Designing an antibody Fv against a bacterial RidA family protein

Target sequence: MTHQRILTKSSKDGDIFPDIDYRTSKAVRAGNMVFVEGQTGLTMDGSGFVGEGDPAAQADNAMKNVKVILEAAGARMEDICKITTYVTDASYRDLVYPVLARHMPAVYPCSTGVVVSALGKPYADFEIDVFAVIPSERAAETNSPGS

Starting design: VH: DVQLQESGPSLVKPSQTLSLTCSVTGDLVDASLWSWIRKFPGNRLEYMGYVSSVGIAYYNPSLKSRISITRDTSKNQYYLDLNSVTTEDTATYYCANGGLKYWGQGTLVTVSA VL: DIVLTQSPATLSVTPGNSVSLSCRASQSIVEKLHWYQQKSHESPRLLIKFVSIRLSGIPSRFSGSGSGTDFTLSINSVETEDFGMYFCQQSFRQPYTFGGGTKLEIK

Predicted starting complex, target first:
Amino acid sequence: MTHQRILTKSSKDGDIFPDIDYRTSKAVRAGNMVFVEGQTGLTMDGSGFVGEGDPAAQADNAMKNVKVILEAAGARMEDICKITTYVTDASYRDLVYPVLARHMPAVYPCSTGVVVSALGKPYADFEIDVFAVIPSERAAETNSPGS
Amino acid sequence: DVQLQESGPSLVKPSQTLSLTCSVTGDLVDASLWSWIRKFPGNRLEYMGYVSSVGIAYYNPSLKSRISITRDTSKNQYYLDLNSVTTEDTATYYCANGGLKYWGQGTLVTVSA
Amino acid sequence: DIVLTQSPATLSVTPGNSVSLSCRASQSIVEKLHWYQQKSHESPRLLIKFVSIRLSGIPSRFSGSGSGTDFTLSINSVETEDFGMYFCQQSFRQPYTFGGGTKLEIK
Repeated sequence: MTHQRILTKSSKDGDIFPDIDYRTSKAVRAGNMVFVEGQTGLTMDGSGFVGEGDPAAQADNAMKNVKVILEAAGARMEDICKITTYVTDASYRDLVYPVLARHMPAVYPCSTGVVVSALGKPYADFEIDVFAVIPSERAAETNSPGS
Repeated sequence: DVQLQESGPSLVKPSQTLSLTCSVTGDLVDASLWSWIRKFPGNRLEYMGYVSSVGIAYYNPSLKSRISITRDTSKNQYYLDLNSVTTEDTATYYCANGGLKYWGQGTLVTVSA
Repeated sequence: DIVLTQSPATLSVTPGNSVSLSCRASQSIVEKLHWYQQKSHESPRLLIKFVSIRLSGIPSRFSGSGSGTDFTLSINSVETEDFGMYFCQQSFRQPYTFGGGTKLEIK
């Protein structure tokens, strides 16, 4: 079965690598597994950034993006199994985790939190990686052509 | 557009608490992060701290336990309280957003006997 | 705390000439360096964020460069409305800190 490439895009849209066509997806679905691109305060269409100087607002935007991306892959927020969070200052953890909890009230994902010097955009202070697994009974329904 | 305006006393006696209000329009106090900054005579700027959209505050360690930053979402305001002031706290006080893009006009507070 | 050292403290210039203002950080702040202008009796105005991103409404004669520890604000063909104080500010680590300022004045 071929992997599903969700919301594909190109890096030539004026990003870090203007001379390289680095093609990515917002998610890839491989059977029951969904791999979500790291999300920040960047809007889904890449036209703006939410929450400069406000890590909690960045986290809220990131989780709204995660929801849209997961649904496009046939998953739900409750299918999230693993998150990895990145912040640029240790004090930001207290700002972002309450926001994540609001978006995942009964999910209980495995969590790794890391403090880093910088993220891909200088105005980004929060990023999240999400791995989800669709339960077998739902995966069969959403993985079938014509379902 | 976001607009901020400081209000409060212009004169405070030593050992008292300096209390300021920032009134916010064009954004919700509980939807963003809000900062206080002060400028001393001689053009030195000091970041004092913030209150976040989740209600958690950060305080510059240089101010230790003297500072409190709070908010009132029903009035769309946030507040600075600075305890036990001395003449060294004489400064122009500004409120600003988290990215320090939108600033109030500033209010001069003089600490004098 | 991260110390930002601005130089020179005062810069006298004839309108029409170009100038560069320096900000040096005590440790790498990557690209989390911002520039403000403050005229007499006004609040600080954000000119350039993240080293080189000019805010909407800021004239193109203002530009920023640098990375790590050394940063420059350049003003090509200074105009009379440009005179005032200029501050750099870092957002790499709390507490945020500001430089001591450069006064740009008419020669």

The site combines a helical face of the target, around Asp94 and Leu95, with loops bearing Glu52 to Asp54, Thr88 and Asp89, and Ser117 to Asp125. Binder residues are prefixed H: (heavy) or L: (light) and numbered sequentially along each chain; unprefixed residues are the target's. All structures and binding outcomes here are computed and have not been tested experimentally. Each mutant is built on the reference, the best design so far.

Problem. L:Phe50 in CDR-L2 packs against Glu52, Pro122 and Tyr123. What is the expected effect of L:Phe50→Gly?

Solution. Binding is likely impaired. Glycine makes no lasting contact and the binder shifts. H:Ser53 gains hydrogen bonds to Asp54, but the H:Leu33–Asp54 hydrogen bond, H:Tyr50–Leu95 packing and L:Lys32–Asp125 salt bridge disappear. The ring probably anchors the pose.

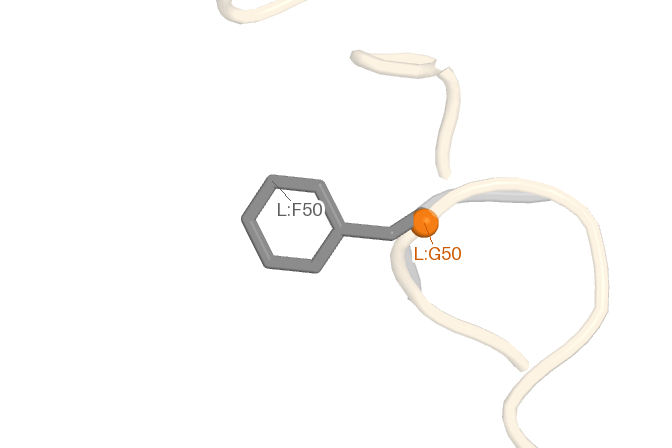
L:Phe50→Gly is overlaid without target residues; close-ups show old side chains gray, new ones orange and target residues blue. Each close-up shows one of several predicted models, with close polar atoms joined by dashes; the discussion ignores those that don't recur across predictions.

Problem. L:Gln94 in CDR-L3 grazes Asp89, Ser91 and Tyr92. Could L:Gln94→Trp, with L:Phe50→Leu beside Pro122 and Tyr123, tighten the hold?

Solution. No, the predicted hold is far looser, with no reliable placement on the target. Lost aromatic packing or tryptophan's bulk could be responsible.

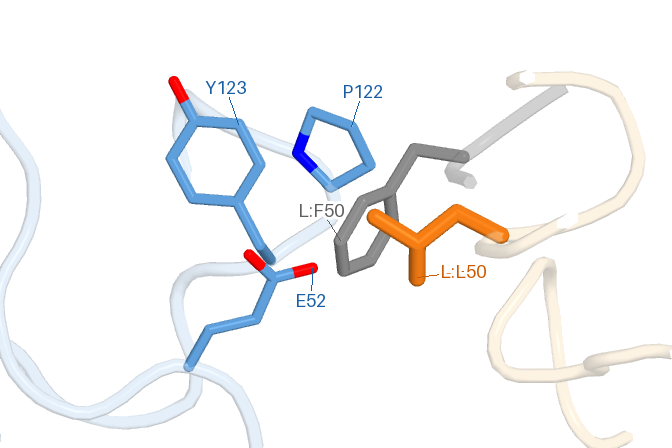
L:Phe50→Leu is shown with Glu52, Pro122 and Tyr123.

Problem. L:Ile53 in CDR-L2 rests against Tyr123. A colleague thinks L:Ile53→Phe binds more poorly. Is that so?

Solution. No, predicted binding is comparable, and the reference stays. Phenylalanine gives up the Tyr123 packing and only brushes Pro122, suggesting some tolerance here.

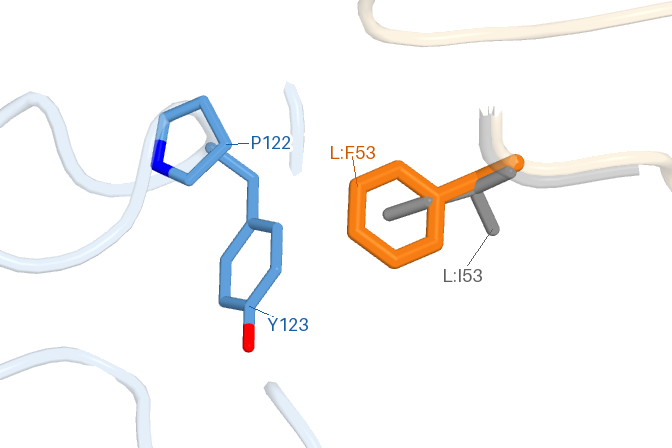
L:Ile53→Phe is shown with Pro122 and Tyr123.

Problem. H:Ser32 in CDR-H1 hardly reaches Asp54. Does H:Ser32→Asn outperform the reference?

Solution. No, they are predicted to perform alike, and serine stays. Asparagine, also neutral and polar, makes the same faint contact.

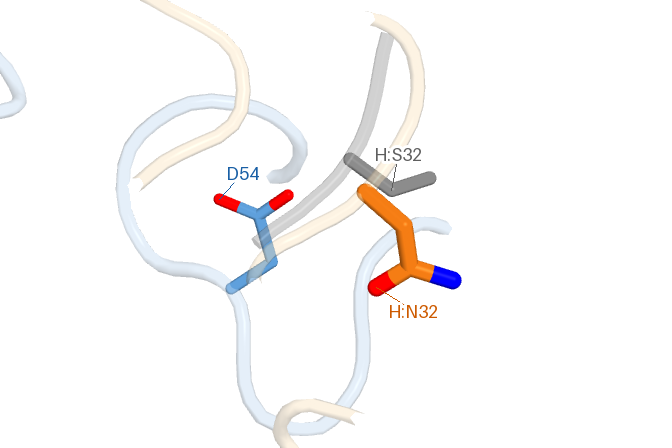
H:Ser32→Asn is shown with Asp54.

Problem. H:Leu33 in CDR-H1 packs against Asp54 and hydrogen-bonds to it through its own backbone. Explain how H:Leu33→Ile changes binding.

Solution. It severely erodes predicted binding, leaving no dependable pose. Isoleucine branches next to the backbone, which may disturb both interactions despite its similar size.

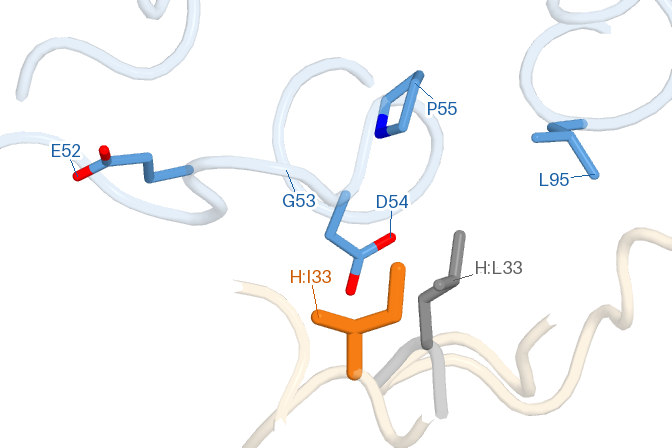
H:Leu33→Ile is shown with Glu52 to Pro55 and Leu95.

Problem. H:Ser32 lies at the fringe of Asp54. Label H:Ser32→Arg as gain, loss or neutral.

Solution. A predicted gain, and this mutant becomes the reference. Arginine still scarcely meets Asp54, so direct contacts do not explain it. Longer-range attraction to this acidic loop is possible, and would fit neutral asparagine's lack of effect.

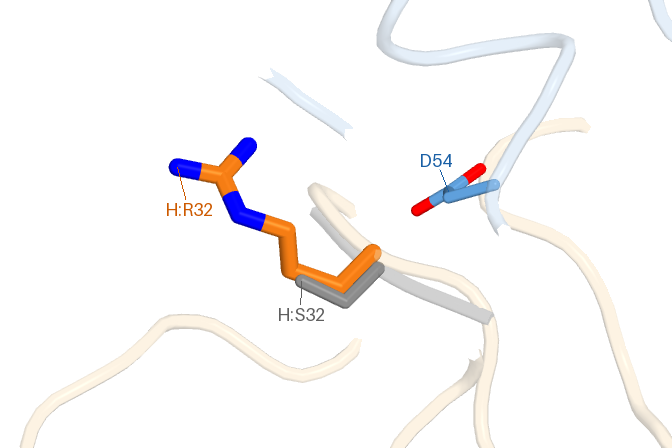
H:Ser32→Arg is shown with Asp54.

Problem. H:Ser52 in CDR-H2 lightly touches Leu95. Report the expected outcome of H:Ser52→Tyr.

Solution. Binding is likely much impaired, and no trustworthy pose emerges. There may be too little room for a ring against the helical face.

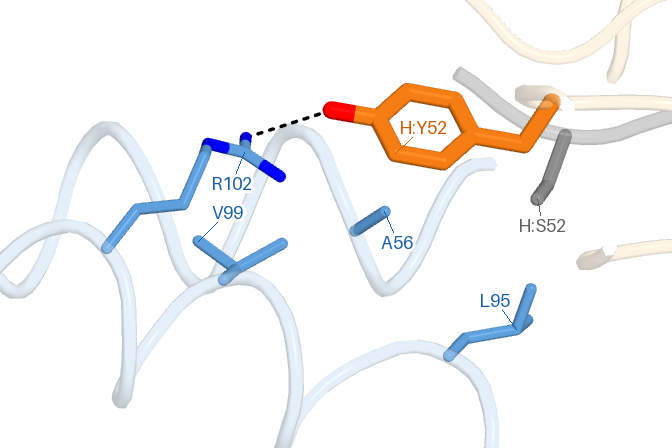
H:Ser52→Tyr is shown with Ala56, Leu95, Val99 and Arg102.

Problem. L:Lys32 in CDR-L1 forms a salt bridge with Asp125. Could L:Lys32→Arg give a tighter hold?

Solution. No, the modeled hold is looser. Arginine keeps the bridge, packs against Thr88 and hydrogen-bonds to the Pro122 and Ala124 backbones. These added contacts leave the loss unexplained.

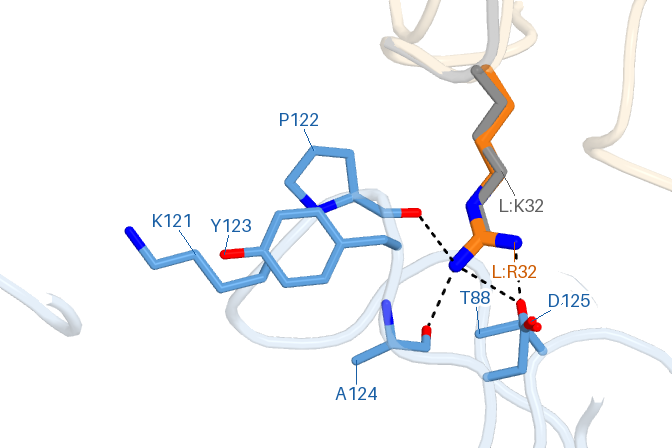
L:Lys32→Arg is shown with Thr88 and Lys121 to Asp125.

Problem. H:Gly99 in CDR-H3 skims Glu52 and Gly53, while L:Lys32 pairs with Asp125. A colleague expects H:Gly99→Arg with L:Lys32→Leu to bind more poorly. Do you agree?

Solution. Yes, predicted binding is far poorer, with no credible pose. Leucine cannot form the salt bridge, and arginine may crowd the Glu52 loop, but their effects cannot be separated.

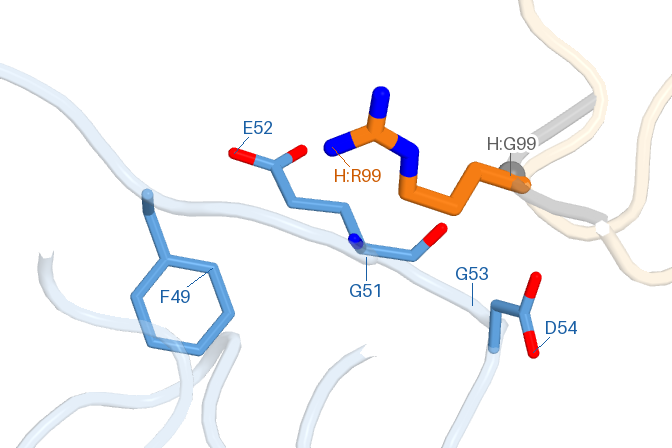
H:Gly99→Arg is shown with Phe49 and Gly51 to Asp54.

Problem. L:Phe50 now lies against Pro122 and Tyr123. Does L:Phe50→Val outperform the reference?

Solution. No, it is predicted to underperform badly and finds no convincing pose. Hydrophobicity alone seems insufficient: a broad ring probably suits the proline and tyrosine rings better.

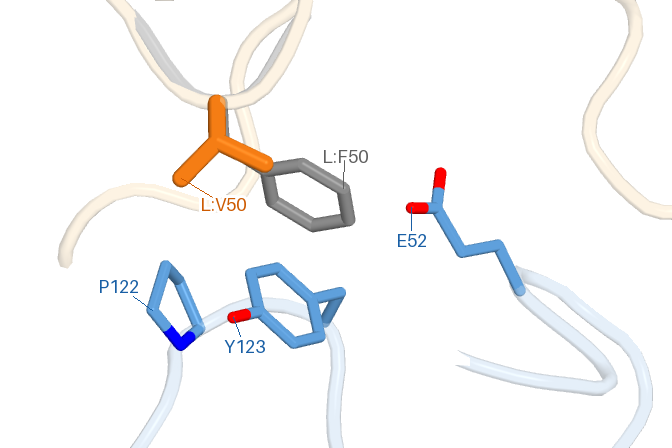
L:Phe50→Val is shown with Glu52, Pro122 and Tyr123.

Problem. H:Gly99 makes only glancing contact with Glu52 and Gly53. What does H:Gly99→Thr do to binding?

Solution. It erodes predicted binding. Threonine packs against Glu52, but CDR-H2 contacts rearrange: H:Ser52 and H:Val54 gain Leu95, while H:Ile56 loses it and H:Val54 loses Pro98. A side chain here may nudge the heavy chain out of its preferred fit.

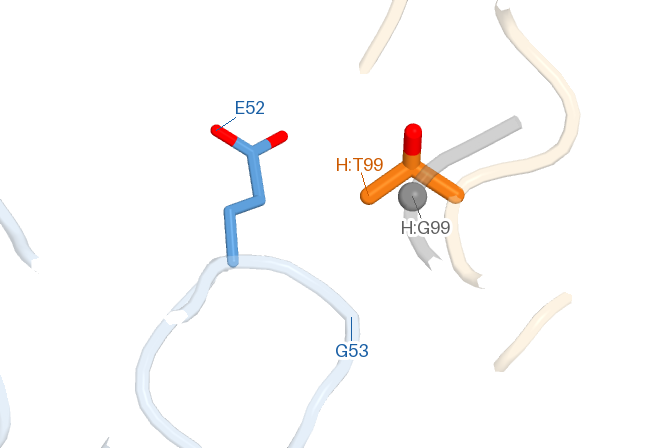
H:Gly99→Thr is shown with Glu52 and Gly53.

Problem. L:Phe92 in CDR-L3 now only brushes Thr88, Asp89 and Ser117. Is L:Phe92→Lys a gain, a loss or neutral?

Solution. A predicted gain, which is carried forward. Lysine hydrogen-bonds to the Thr88 backbone. A flexible, positively charged donor probably suits this polar patch near Asp89 better than a loosely packed ring.

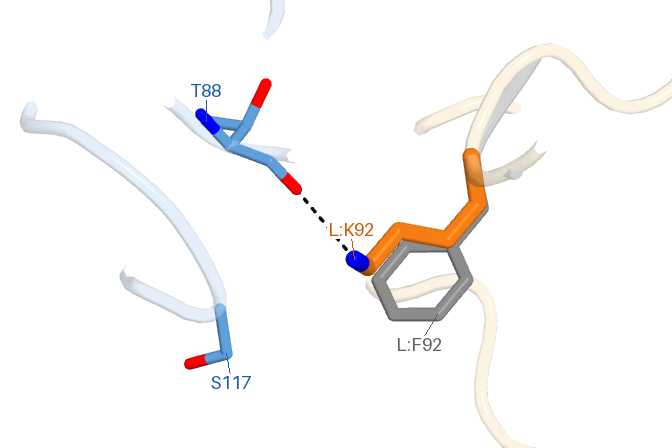
L:Phe92→Lys is shown with Thr88 and Ser117.

Problem. L:Lys32 now bonds to the Pro122 backbone as well as Asp125. Report the expected outcome of L:Lys32→Gln.

Solution. Binding is likely impaired. Glutamine preserves the hydrogen bond but loses the salt bridge. Charge appears to matter, although arginine's result suggests it is not sufficient.

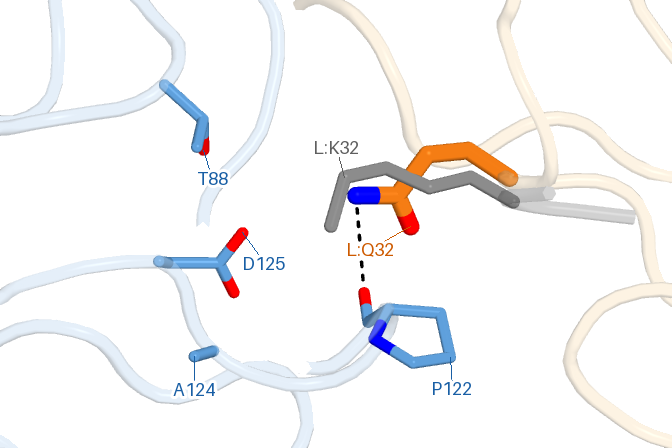
L:Lys32→Gln is shown with Thr88, Pro122, Ala124 and Asp125.

Problem. H:Gly98 in CDR-H3 grazes Glu52 and Gly53, and L:Tyr96 in CDR-L3 grazes Gly53 and Tyr92. Could H:Gly98→Ala with L:Tyr96→Arg tighten the hold?

Solution. Yes, the predicted hold is tighter, and both changes enter the reference. Alanine packs against Gly53 and Asp54, while arginine hydrogen-bonds to the Gly53 backbone. A methyl group may fill a small gap, and positive charge suits the acidic loop, but neither change can be credited alone.

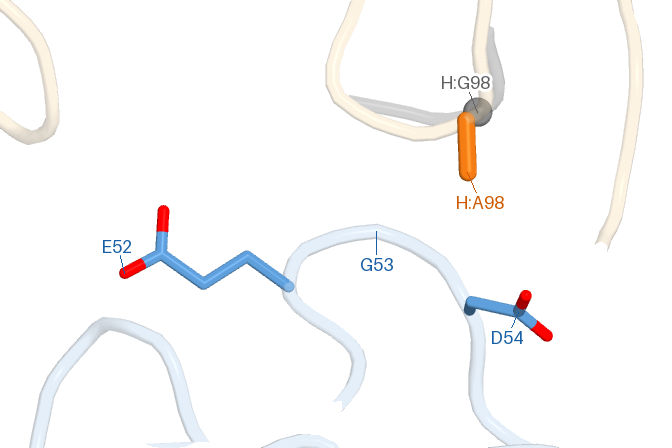
H:Gly98→Ala is shown with Glu52, Gly53 and Asp54.

Problem. L:Lys32 still engages Pro122 and Asp125. A colleague thinks L:Lys32→Arg weakens binding in this reference. Is that true?

Solution. Yes, according to the prediction. Arginine keeps both interactions and adds a hydrogen bond to the Ala124 backbone, but L:Arg93 loses its salt bridge with Asp89. The larger group may disturb its neighbors, though that loss was not seen in the earlier arginine mutant.

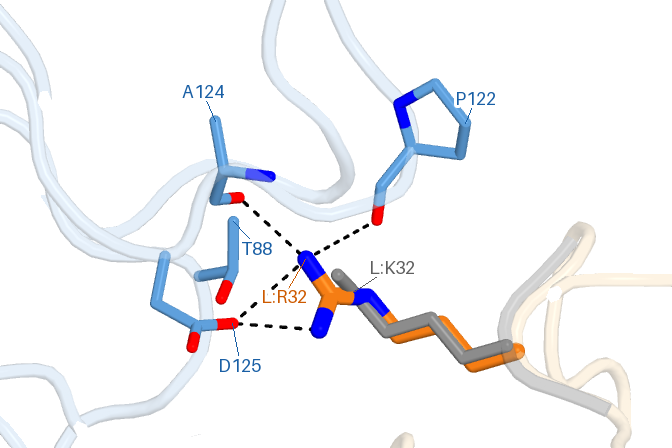
L:Lys32→Arg is shown with Thr88, Pro122, Ala124 and Asp125.

Problem. H:Ile56 in CDR-H2 packs against Asp94 and Leu95, and H:Ala98 against Gly53 and Asp54. Does H:Ile56→Met with H:Ala98→Gln outperform the reference?

Solution. No, it is predicted to fall far short. Methionine merely brushes Asp94 and Pro98, glutamine hardly meets Gly53, and H:Val54 loses Leu95 and Pro98. Either longer side chain could be spoiling a close fit.

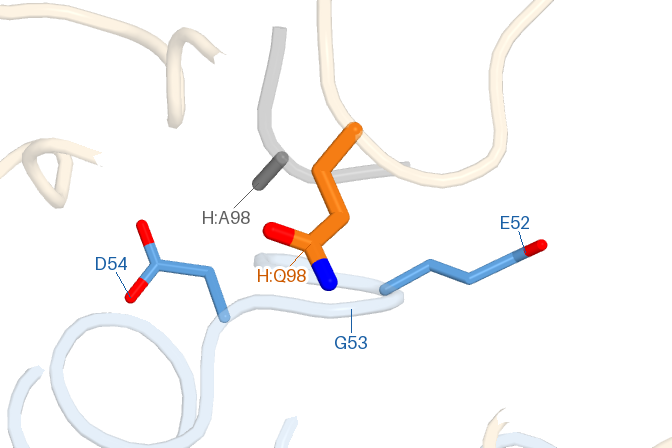
H:Ala98→Gln is shown with Glu52, Gly53 and Asp54.

The best design carries H:Ser32→Arg, H:Gly98→Ala, L:Phe92→Lys and L:Tyr96→Arg. It is predicted to bind far better than the start, with a confidently modeled interface.

Final design: VH: DVQLQESGPSLVKPSQTLSLTCSVTGDLVDARLWSWIRKFPGNRLEYMGYVSSVGIAYYNPSLKSRISITRDTSKNQYYLDLNSVTTEDTATYYCANAGLKYWGQGTLVTVSA VL: DIVLTQSPATLSVTPGNSVSLSCRASQSIVEKLHWYQQKSHESPRLLIKFVSIRLSGIPSRFSGSGSGTDFTLSINSVETEDFGMYFCQQSKRQPRTFGGGTKLEIK

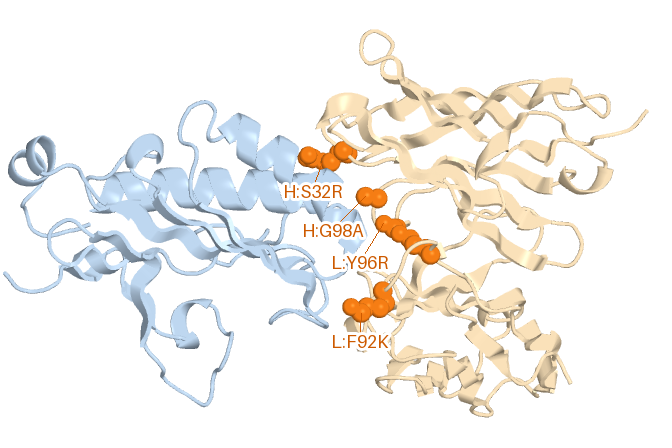
The final complex shows the target pale blue, the binder pale orange and the changed side chains as orange spheres.

The predictions favor positive side chains facing this target's acidic loops and exposed backbone. L:Lys32 pairs with Asp125, where lysine beats arginine and glutamine. L:Lys49 pairs with Glu52 and L:Arg93 with Asp89, though neither was varied. L:Lys92 bonds to the Thr88 and Ser117 backbones, L:Arg96 bonds to that of Gly53, and H:Arg32 helps without close contact.

They also favor closely fitted nonpolar groups: the L:Phe50 ring on Pro122 and Tyr123, H:Leu33 on Asp54, H:Ala98 on Gly53 and Asp54, and H:Tyr50, H:Val54 and H:Ile56 around Leu95. They argue against shrinking L:Phe50, replacing H:Leu33 with isoleucine, putting a large ring at H:Ser52 or adding a side chain at H:Gly99. Extra contacts at one position do not guarantee better predicted binding.